Scientist: The site on this Gallibacterium tail fiber assembly protein is mostly helical, with hydrophobic side chains lying among acidic and basic ones. How does a 75-residue minibinder cover the greasy parts while accommodating the charges?

The target sequence is MIIYVLKNSIGSYKPLVYVSERPIDDEFGDYIEFEVSDISDLDGHTLIEHPQGIFNIVPHPPKNYVWNGSEFIKDEEAVAFNLEQTKKAAIKLINDEAAKAYNSKDRFAQEYIVREAEALAFKAANYEGEVPRQVAAFATPAGLEPKAAADLTIAQAAKLREAFNQIGELRMSAYELQPLETEFDVNERAAQIVLAIRKIAEEM

The starting binder is MPADDYRVTDPEKLERLRRFFEEARELDWDPAERIRFEAAYERFKSGEYSMRILLPFLFPDSGAEAILAEQPDDR

Computed backbone of the complex, before any changes:
């Protein structure tokens, strides 16, 4: 069968050559006609141009490789660009994971703030006098003495605050990605940071 | 033949990648994340030592499935 291949898509780093079973409109650029047995012959493959205008189907090259007219060579500009894109994506991911952890505790945040403040005031009063409203509202259904309820409230608030501090420190460690020289090192460190954030979030 | 830039051959890096999968497996993934994680971990266990098997964890909203399918013949 005859396929129509857009010439400016041939030999590109991109995973797909632009192919049509119909002639391509001249607005999109020049095309070639190419004979294949079936269009599936292009699956996992690309088209290259040899000297004298000879075209071949070959296996798709690894990332950052381009056709130079004779062989696939590593393109250092593509390497540098893709490394920078990987760093940007990794930093965004780390920030998004930290934000997800922070947001998981937003639903009743005002209630927790009031109860902590009441528990701290009750503790400062040596647990004497009237039990604060939000401390009592917790203590009674939980079957706790007012002192134990206040102490537990304070401890849980401190635990959450420590978790948020640790997540904040992990998010700031994303600056460690900037001097890294390979996509492997960037992705590995980012994955470690995300895993650490998720572990803290599960324990919150 | 062009080399796969993502292929991990360093034994220390392979061991860190293995530990990452073992630690990550203990997390309480949502169902969609768990499906992608288990698929990536099965590929790793079958000998696919490529950094691309971490992409589902790093870029879940960026078409990670398409990225994973893009590279199966470079191993």
């Amino acid at each position: 069968m005859i396929i129509y291949v857009l010439k400016n898509s041939i030999g590109s780093y991109k995973p797909l050559v632009y192919v049509s079973e119909r002639p391509i409109d001249d607005e999109f650029g020049d095309y070639i006609e190419f004979e294949v047995s079936d269009i599936s012959d292009l699956d996992g493959h690309t088209l290259i141009e040899h000297p004298q205008g000879i075209f071949n189907i070959v296996p798709h090259p690894p990332k950052n490789y381009v056709w130079n007219g004779s062989e696939f060579i590593k393109d250092e500009e593509a390497v540098a660009f893709n490394l920078e894109q990987t760093k940007k994506a990794a930093i965004k991911l780390i920030n998004d994971e930290a934000a997800k952890a922070y947001n998981s505790k937003d639903r009743f945040a005002q209630e927790y703030i009031v109860r902590e403040a009441e528990a701290l005031a009750f503790k400062a009063a040596n647990y004497e006098g009237e039990v604060p409203r939000q401390v009592a509202a917790f203590a009674t259904p939980a079957g706790l003495e007012p002192k134990a309820a206040a102490d537990l409230t304070i401890a849980q608030a401190a635990k959450l605050r420590e978790a948020f501090n640790q997540i904040g420190e992990l998010r700031m460690s994303a600056y460690e990605l900037q001097p890294l020289e390979t996509e492997f090192d960037v992705n590995e460190r980012a994955a470690q940071i995300v895993l650490a954030i998720r572990k803290i979030a599960e324990e919150m | 033949m062009p080399a796969d830039d993502y292929r991990v051959t360093d034994p220390e890096k392979l061991e860190r990648l293995r530990r990452f999968f073992e630690e990550a497996r203990e997390l309480d993934w949502d169902p969609a994340e768990r499906i992608r994680f288990e698929a990536a971990y099965e590929r790793f266990k079958s000998g696919e030592y490529s950094m691309r098997i971490l992409l589902p964890f790093l870029f879940p909203d960026s078409g990670a499935e398409a990225i994973l399918a893009e590279q199966p013949d470079d191993r």

Colleague: We can compare substitutions, each trial building on the best design so far, the parent sequence. All structures and effects here are inferred by computation, not measured.

Scientist: In what direction, if any, would p.Lys13Met move binding?

Colleague: Downward, by prediction. Binder Lys13, in helix 1, rests against target Phe184 and forms a salt bridge with Asp185. Methionine keeps a long chain but drops the charge, which may be why no reliable complex emerges.

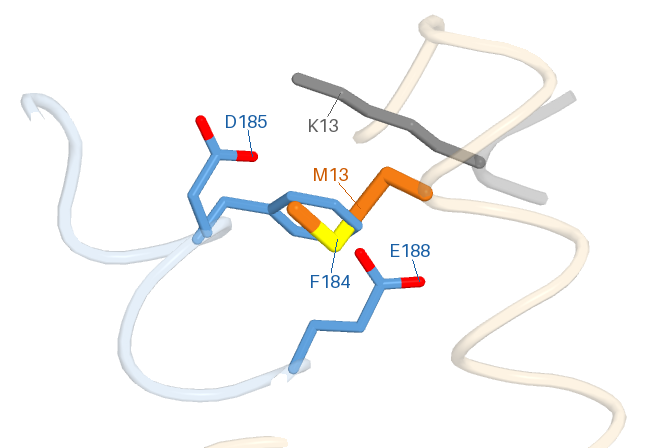
Binder p.Lys13Met is overlaid on the parent's pose near Phe184, Asp185 and Glu188, with the old side chain gray, the new one orange and target residues blue. Dashes in these pictures mark polar contacts in a single prediction; the text follows the consensus of the predictions, so the two can differ.

Scientist: Does p.Arg16Lys with p.Leu27Tyr compromise recognition of the target?

Colleague: Yes, predicted recognition suffers. Binder Arg16, in helix 1, pairs with target Glu188, while the loop residue Leu27 nestles against target Leu195, Arg198, Lys199 and Glu202. Lysine has less reach and tyrosine more bulk; either could leave the placement uncertain, as it is here.

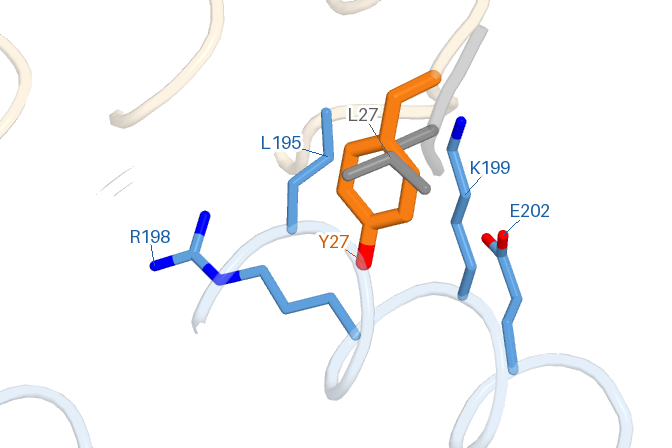
Binder p.Leu27Tyr is shown with target Leu195, Arg198, Lys199 and Glu202.

Scientist: Does p.Arg16Met alone improve binding, or is it a liability?

Colleague: It's a predicted liability, with no dependable binding mode. Methionine could still lie along target Glu188 but cannot form the salt bridge, so that pairing probably matters.

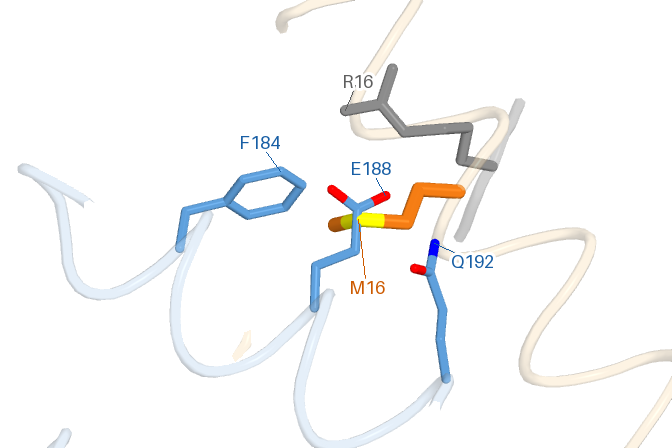
Binder p.Arg16Met is overlaid on the parent's pose near target Phe184, Glu188 and Gln192.

Scientist: Compared with the parent sequence, does p.Leu27Asn with p.Trp29Ser bind better?

Colleague: No, modelled binding declines, and the docking is unclear. Binder Trp29 shares Leu27's loop and leans on target Arg198. Two smaller, polar residues presumably cover that patch poorly, though their effects can't be separated.

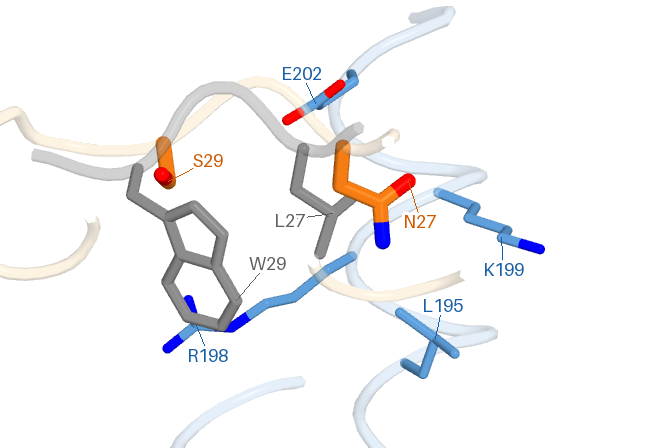
Binder p.Leu27Asn and p.Trp29Ser are overlaid on the parent's pose near target Leu195, Arg198, Lys199 and Glu202.

Scientist: What happens when the binder carries p.Lys13Glu and p.Leu55Lys?

Colleague: Binding is predicted to deteriorate, with no trustworthy arrangement. Glutamate puts a negative charge where lysine meets target Asp185. Binder Leu55, in helix 3, only grazes target Asn187, but adding a charge there could also contribute.

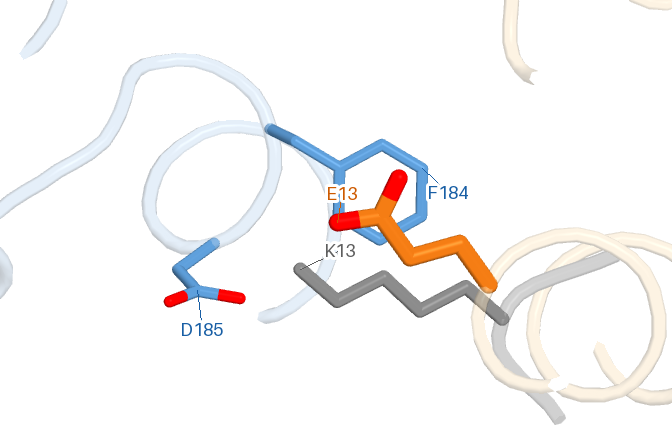
Binder p.Lys13Glu is shown with target Phe184 and Asp185.

Scientist: Should I expect p.Lys13Phe with p.Ala24Tyr to boost binding?

Colleague: No, expect a decline. Phenylalanine might suit target Phe184, but it forfeits the salt bridge. Binder Ala24, in helix 1, just brushes target Leu195, and tyrosine may crowd it. No convincing complex is available to tell these apart.

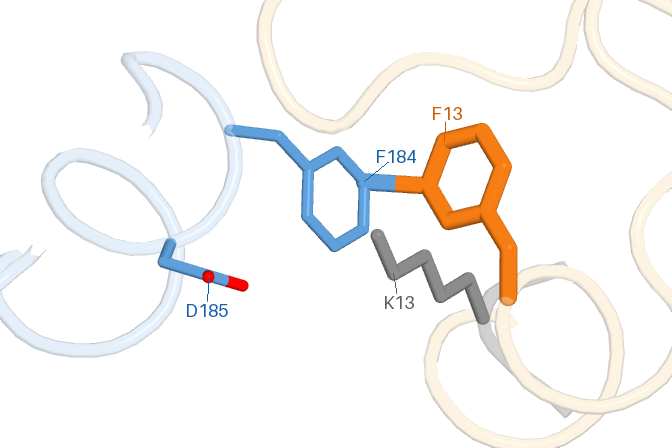
Binder p.Lys13Phe is shown with target Phe184 and Asp185.

Scientist: Which way would p.Met51Leu move binding?

Colleague: Sharply upward, in the prediction. At this helix 3 position, both residues contact target Phe184, Asn187 and Glu188, but branched, less flexible leucine may fit more snugly. The binder shifts: its Leu17 reaches target Phe184, its Asp28 meets Glu202, and its Leu55 meets Leu93. That apparently outweighs losing binder Tyr6's hydrogen bond to Glu183 and Lys13's salt bridge to Asp185. This becomes the parent sequence.

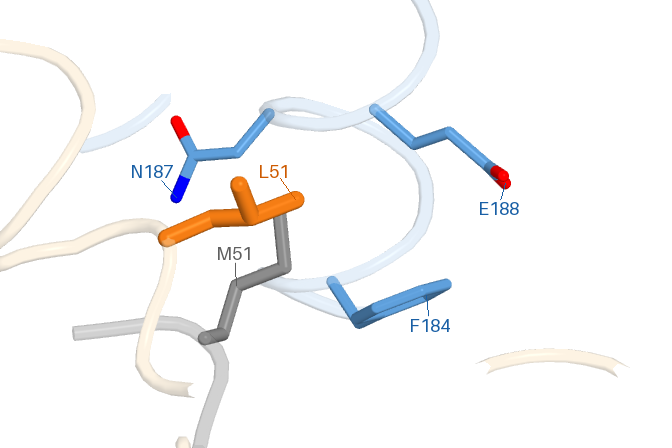
Binder p.Met51Leu is shown with target Phe184, Asn187 and Glu188.

Scientist: Does p.Tyr6Leu compromise recognition?

Colleague: Yes, severely, as modelled. Binder Tyr6, in the opening loop, lies against target Glu183. Leucine also touches Phe184 and Asn187, but the binder moves, losing its Asp28 packing with target Glu202, its Leu55 contact with Leu93 and its Asp61 salt bridge with Lys92. Local gains seem to come at the expense of the wider fit.

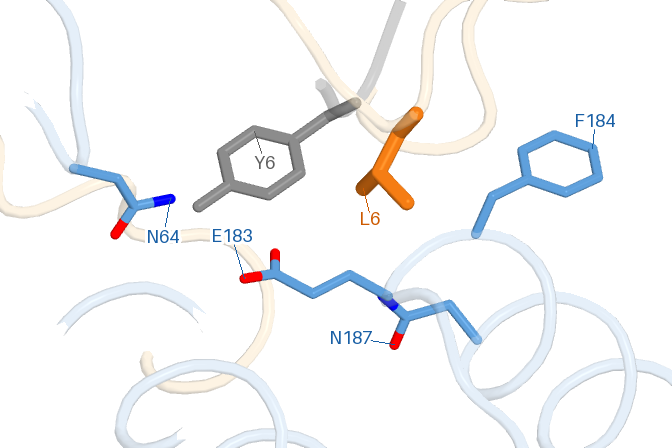
Binder p.Tyr6Leu is shown with target Asn64, Glu183, Phe184 and Asn187.

Scientist: Is p.Leu51Met with p.Ala64Pro an improvement or a liability?

Colleague: A major predicted liability, leaving no credible docking. It undoes the favorable leucine, and proline may distort helix 4, where binder Ala64 sits against target Ala89 and Leu93. Proline's own share is unknown.

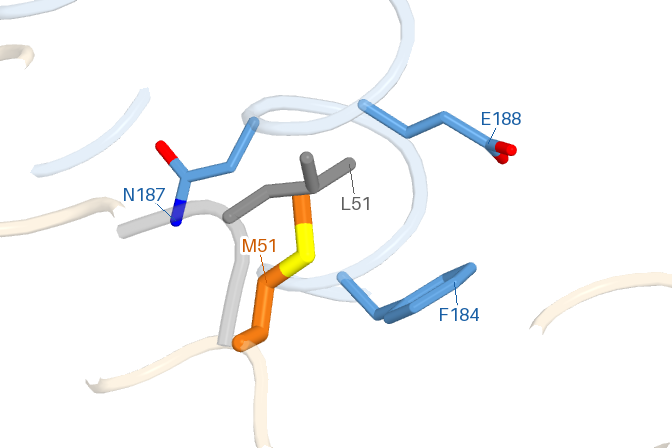
Binder p.Leu51Met is shown with target Phe184, Asn187 and Glu188.

Scientist: Does p.Arg16Gln with p.Arg75Ala bind better than the parent sequence?

Colleague: No, computed binding falls steeply, and the placement is unresolved. Glutamine cannot form a salt bridge with target Glu188, and alanine removes the binder's terminal side chain, where Arg75 hydrogen-bonds to the backbone of target Glu77. The first loss echoes p.Arg16Met, but both may count.

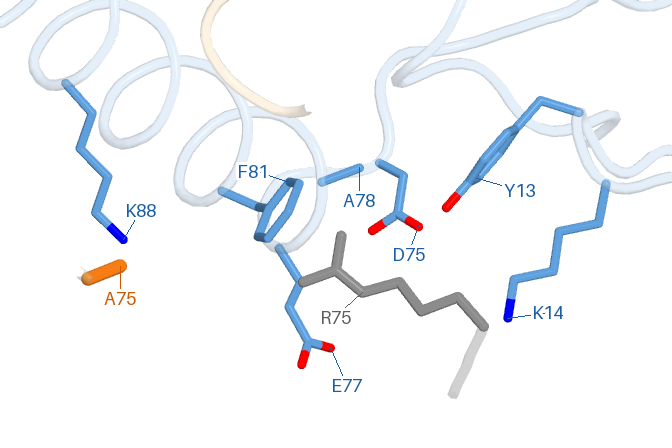
Binder p.Arg75Ala is overlaid on the parent's pose near target residues including Asp75, Glu77 and Phe81.

Scientist: What happens with p.Ala3Met?

Colleague: Predicted binding deteriorates badly, with no settled complex. Binder Ala3, in the opening loop, hardly reaches target Pro62, so the contacts don't explain this.

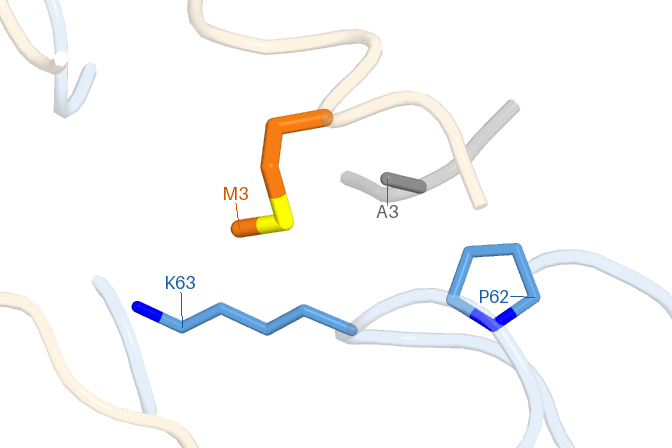
Binder p.Ala3Met is shown with target Pro62 and Lys63.

Scientist: Should I expect a boost from p.Val8Leu with p.Arg75Tyr?

Colleague: No, expect a large decline. Binder Val8, another loop residue, touches target Phe184, whereas leucine holds no consistent contact. Tyr75 gives up the bond to target Glu77 and merely skims Glu183. The shifted binder regains Lys13's salt bridge and adds packing at target Glu188 and Gln192, but its Lys13, Glu23 and Asp28 lose packing on Phe184, Leu195 and Glu202, respectively. Either substitution could be responsible.

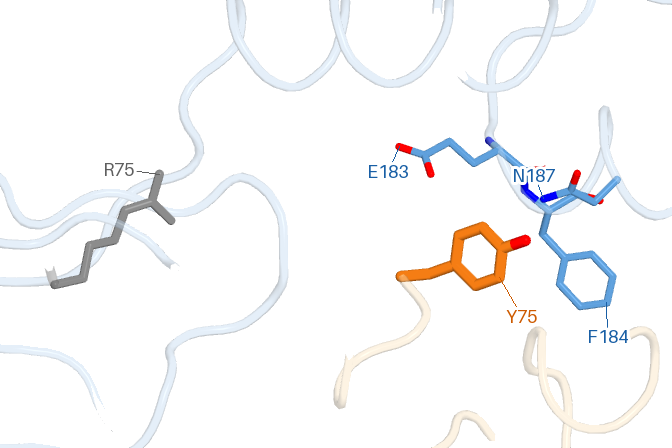
Binder p.Arg75Tyr is shown near target Glu183, Phe184 and Asn187, with the parent overlaid on the new pose.

Scientist: In what direction would p.Asp61Gly with p.Ile67Tyr move binding?

Colleague: Downward, according to the prediction. In helix 4, binder Asp61 pairs with target Lys92, though close to the like-charged Asp96, and Ile67 contacts target Gln85, Lys88 and Ala89. Neither replacement keeps a stable contact. As the binder shifts, its Ala64 leaves target Ala89 and its Glu70 stops bonding to Gln85, suggesting this helix loses its hold.

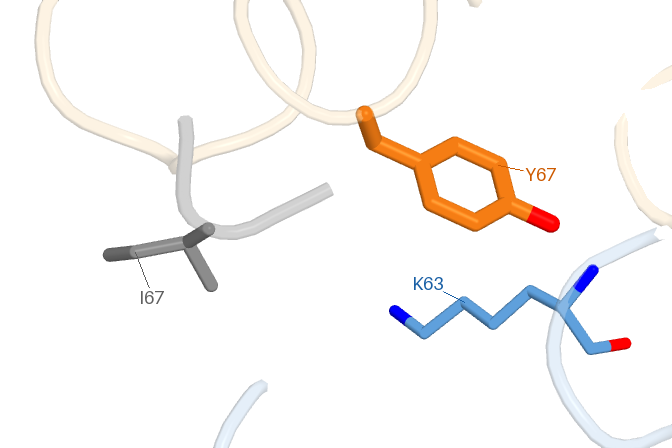
Binder p.Ile67Tyr is shown with target Lys63, with the parent overlaid on the new pose.

Scientist: Does p.Lys13Gln compromise recognition?

Colleague: Yes, predicted recognition drops greatly, with no clear binding mode. In this parent, Lys13 touches target Phe184 without a salt bridge, so that bond alone can't explain its value. Every replacement tried removes the positive charge, which may matter more broadly near this acidic stretch.

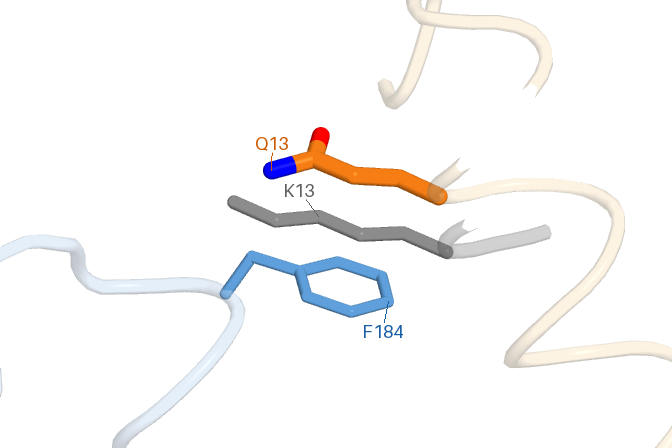
Binder p.Lys13Gln is shown with target Phe184.

Scientist: Does p.Ala3Gln with p.Leu27Asp help, or is it a liability?

Colleague: It's a serious predicted liability, with the docking indeterminate. Aspartate might attract target Arg198 and Lys199, but it sacrifices leucine's hydrophobic packing and brings an acid near Glu202. Glutamine, near target Pro62, may share the blame.

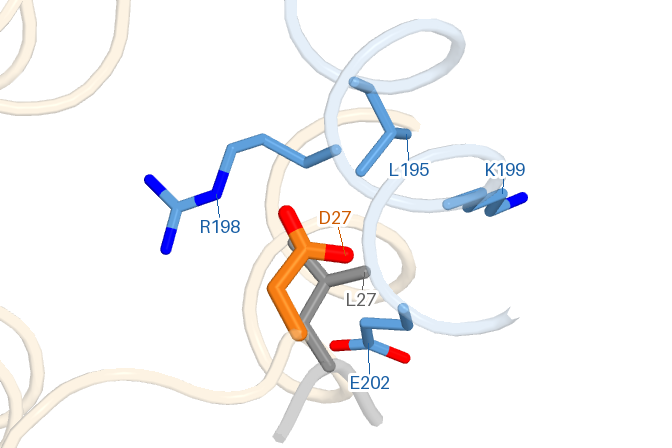
Binder p.Leu27Asp is overlaid on the parent's pose near target Leu195, Arg198, Lys199 and Glu202.

Scientist: Compared with the parent sequence, does p.Ala3Asp with p.Phe20Leu bind better?

Colleague: Yes, predicted binding improves, and both carry forward. Asp3, like alanine, scarcely touches target Pro62. In helix 1, Leu20 keeps phenylalanine's contact with target Ala191 and trades Leu195 for Gln192.

The binder resettles: its Tyr6 hydrogen-bonds to target Asn187, its Phe57 backbone bonds to Arg198, and its Glu26 replaces Glu23 as Lys199's salt-bridge partner. Binder Leu17 and Asp28 lose their packing on Phe184 and Glu202. The smaller leucine may permit this, but neither substitution is tested alone.

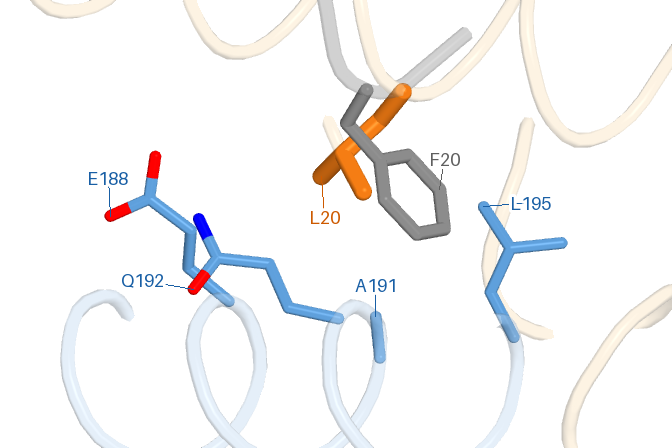
Binder p.Phe20Leu is shown with target Glu188, Ala191, Gln192 and Leu195.

Scientist: Which design is best overall?

Colleague: The one combining p.Ala3Asp, p.Phe20Leu and p.Met51Leu. It is predicted to bind far better than the start, with a confidently modelled interface.

Its sequence is MPDDDYRVTDPEKLERLRRLFEEARELDWDPAERIRFEAAYERFKSGEYSLRILLPFLFPDSGAEAILAEQPDDR

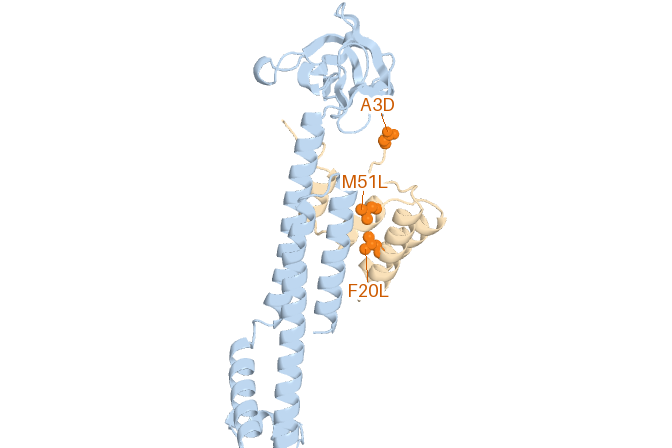
The whole complex shows the target in pale blue, the binder in pale orange and the side chains that differ from the start as orange spheres.

Scientist: So what does this target want from a binder?

Colleague: The predictions favor hydrophobic cover along one target helix, edged with complementary charges. Around target Phe184, that means binder Leu51, the clearest single gain, with Val8 and Lys13, and aromatic Tyr6 beside Glu183 and Asn187. Binder Leu20, Leu58 and Phe59 cover target Ala191, while Leu27 and Trp29 lie against Arg198. Binder Arg16 and Glu26 answer target Glu188 and Lys199.

They disfavor removing the positive charge at binder positions 13 and 16, leucine at 6 and methionine at 3 or 51. Polar or aromatic replacements for Leu27 also look unfavorable, though those appear only alongside other substitutions.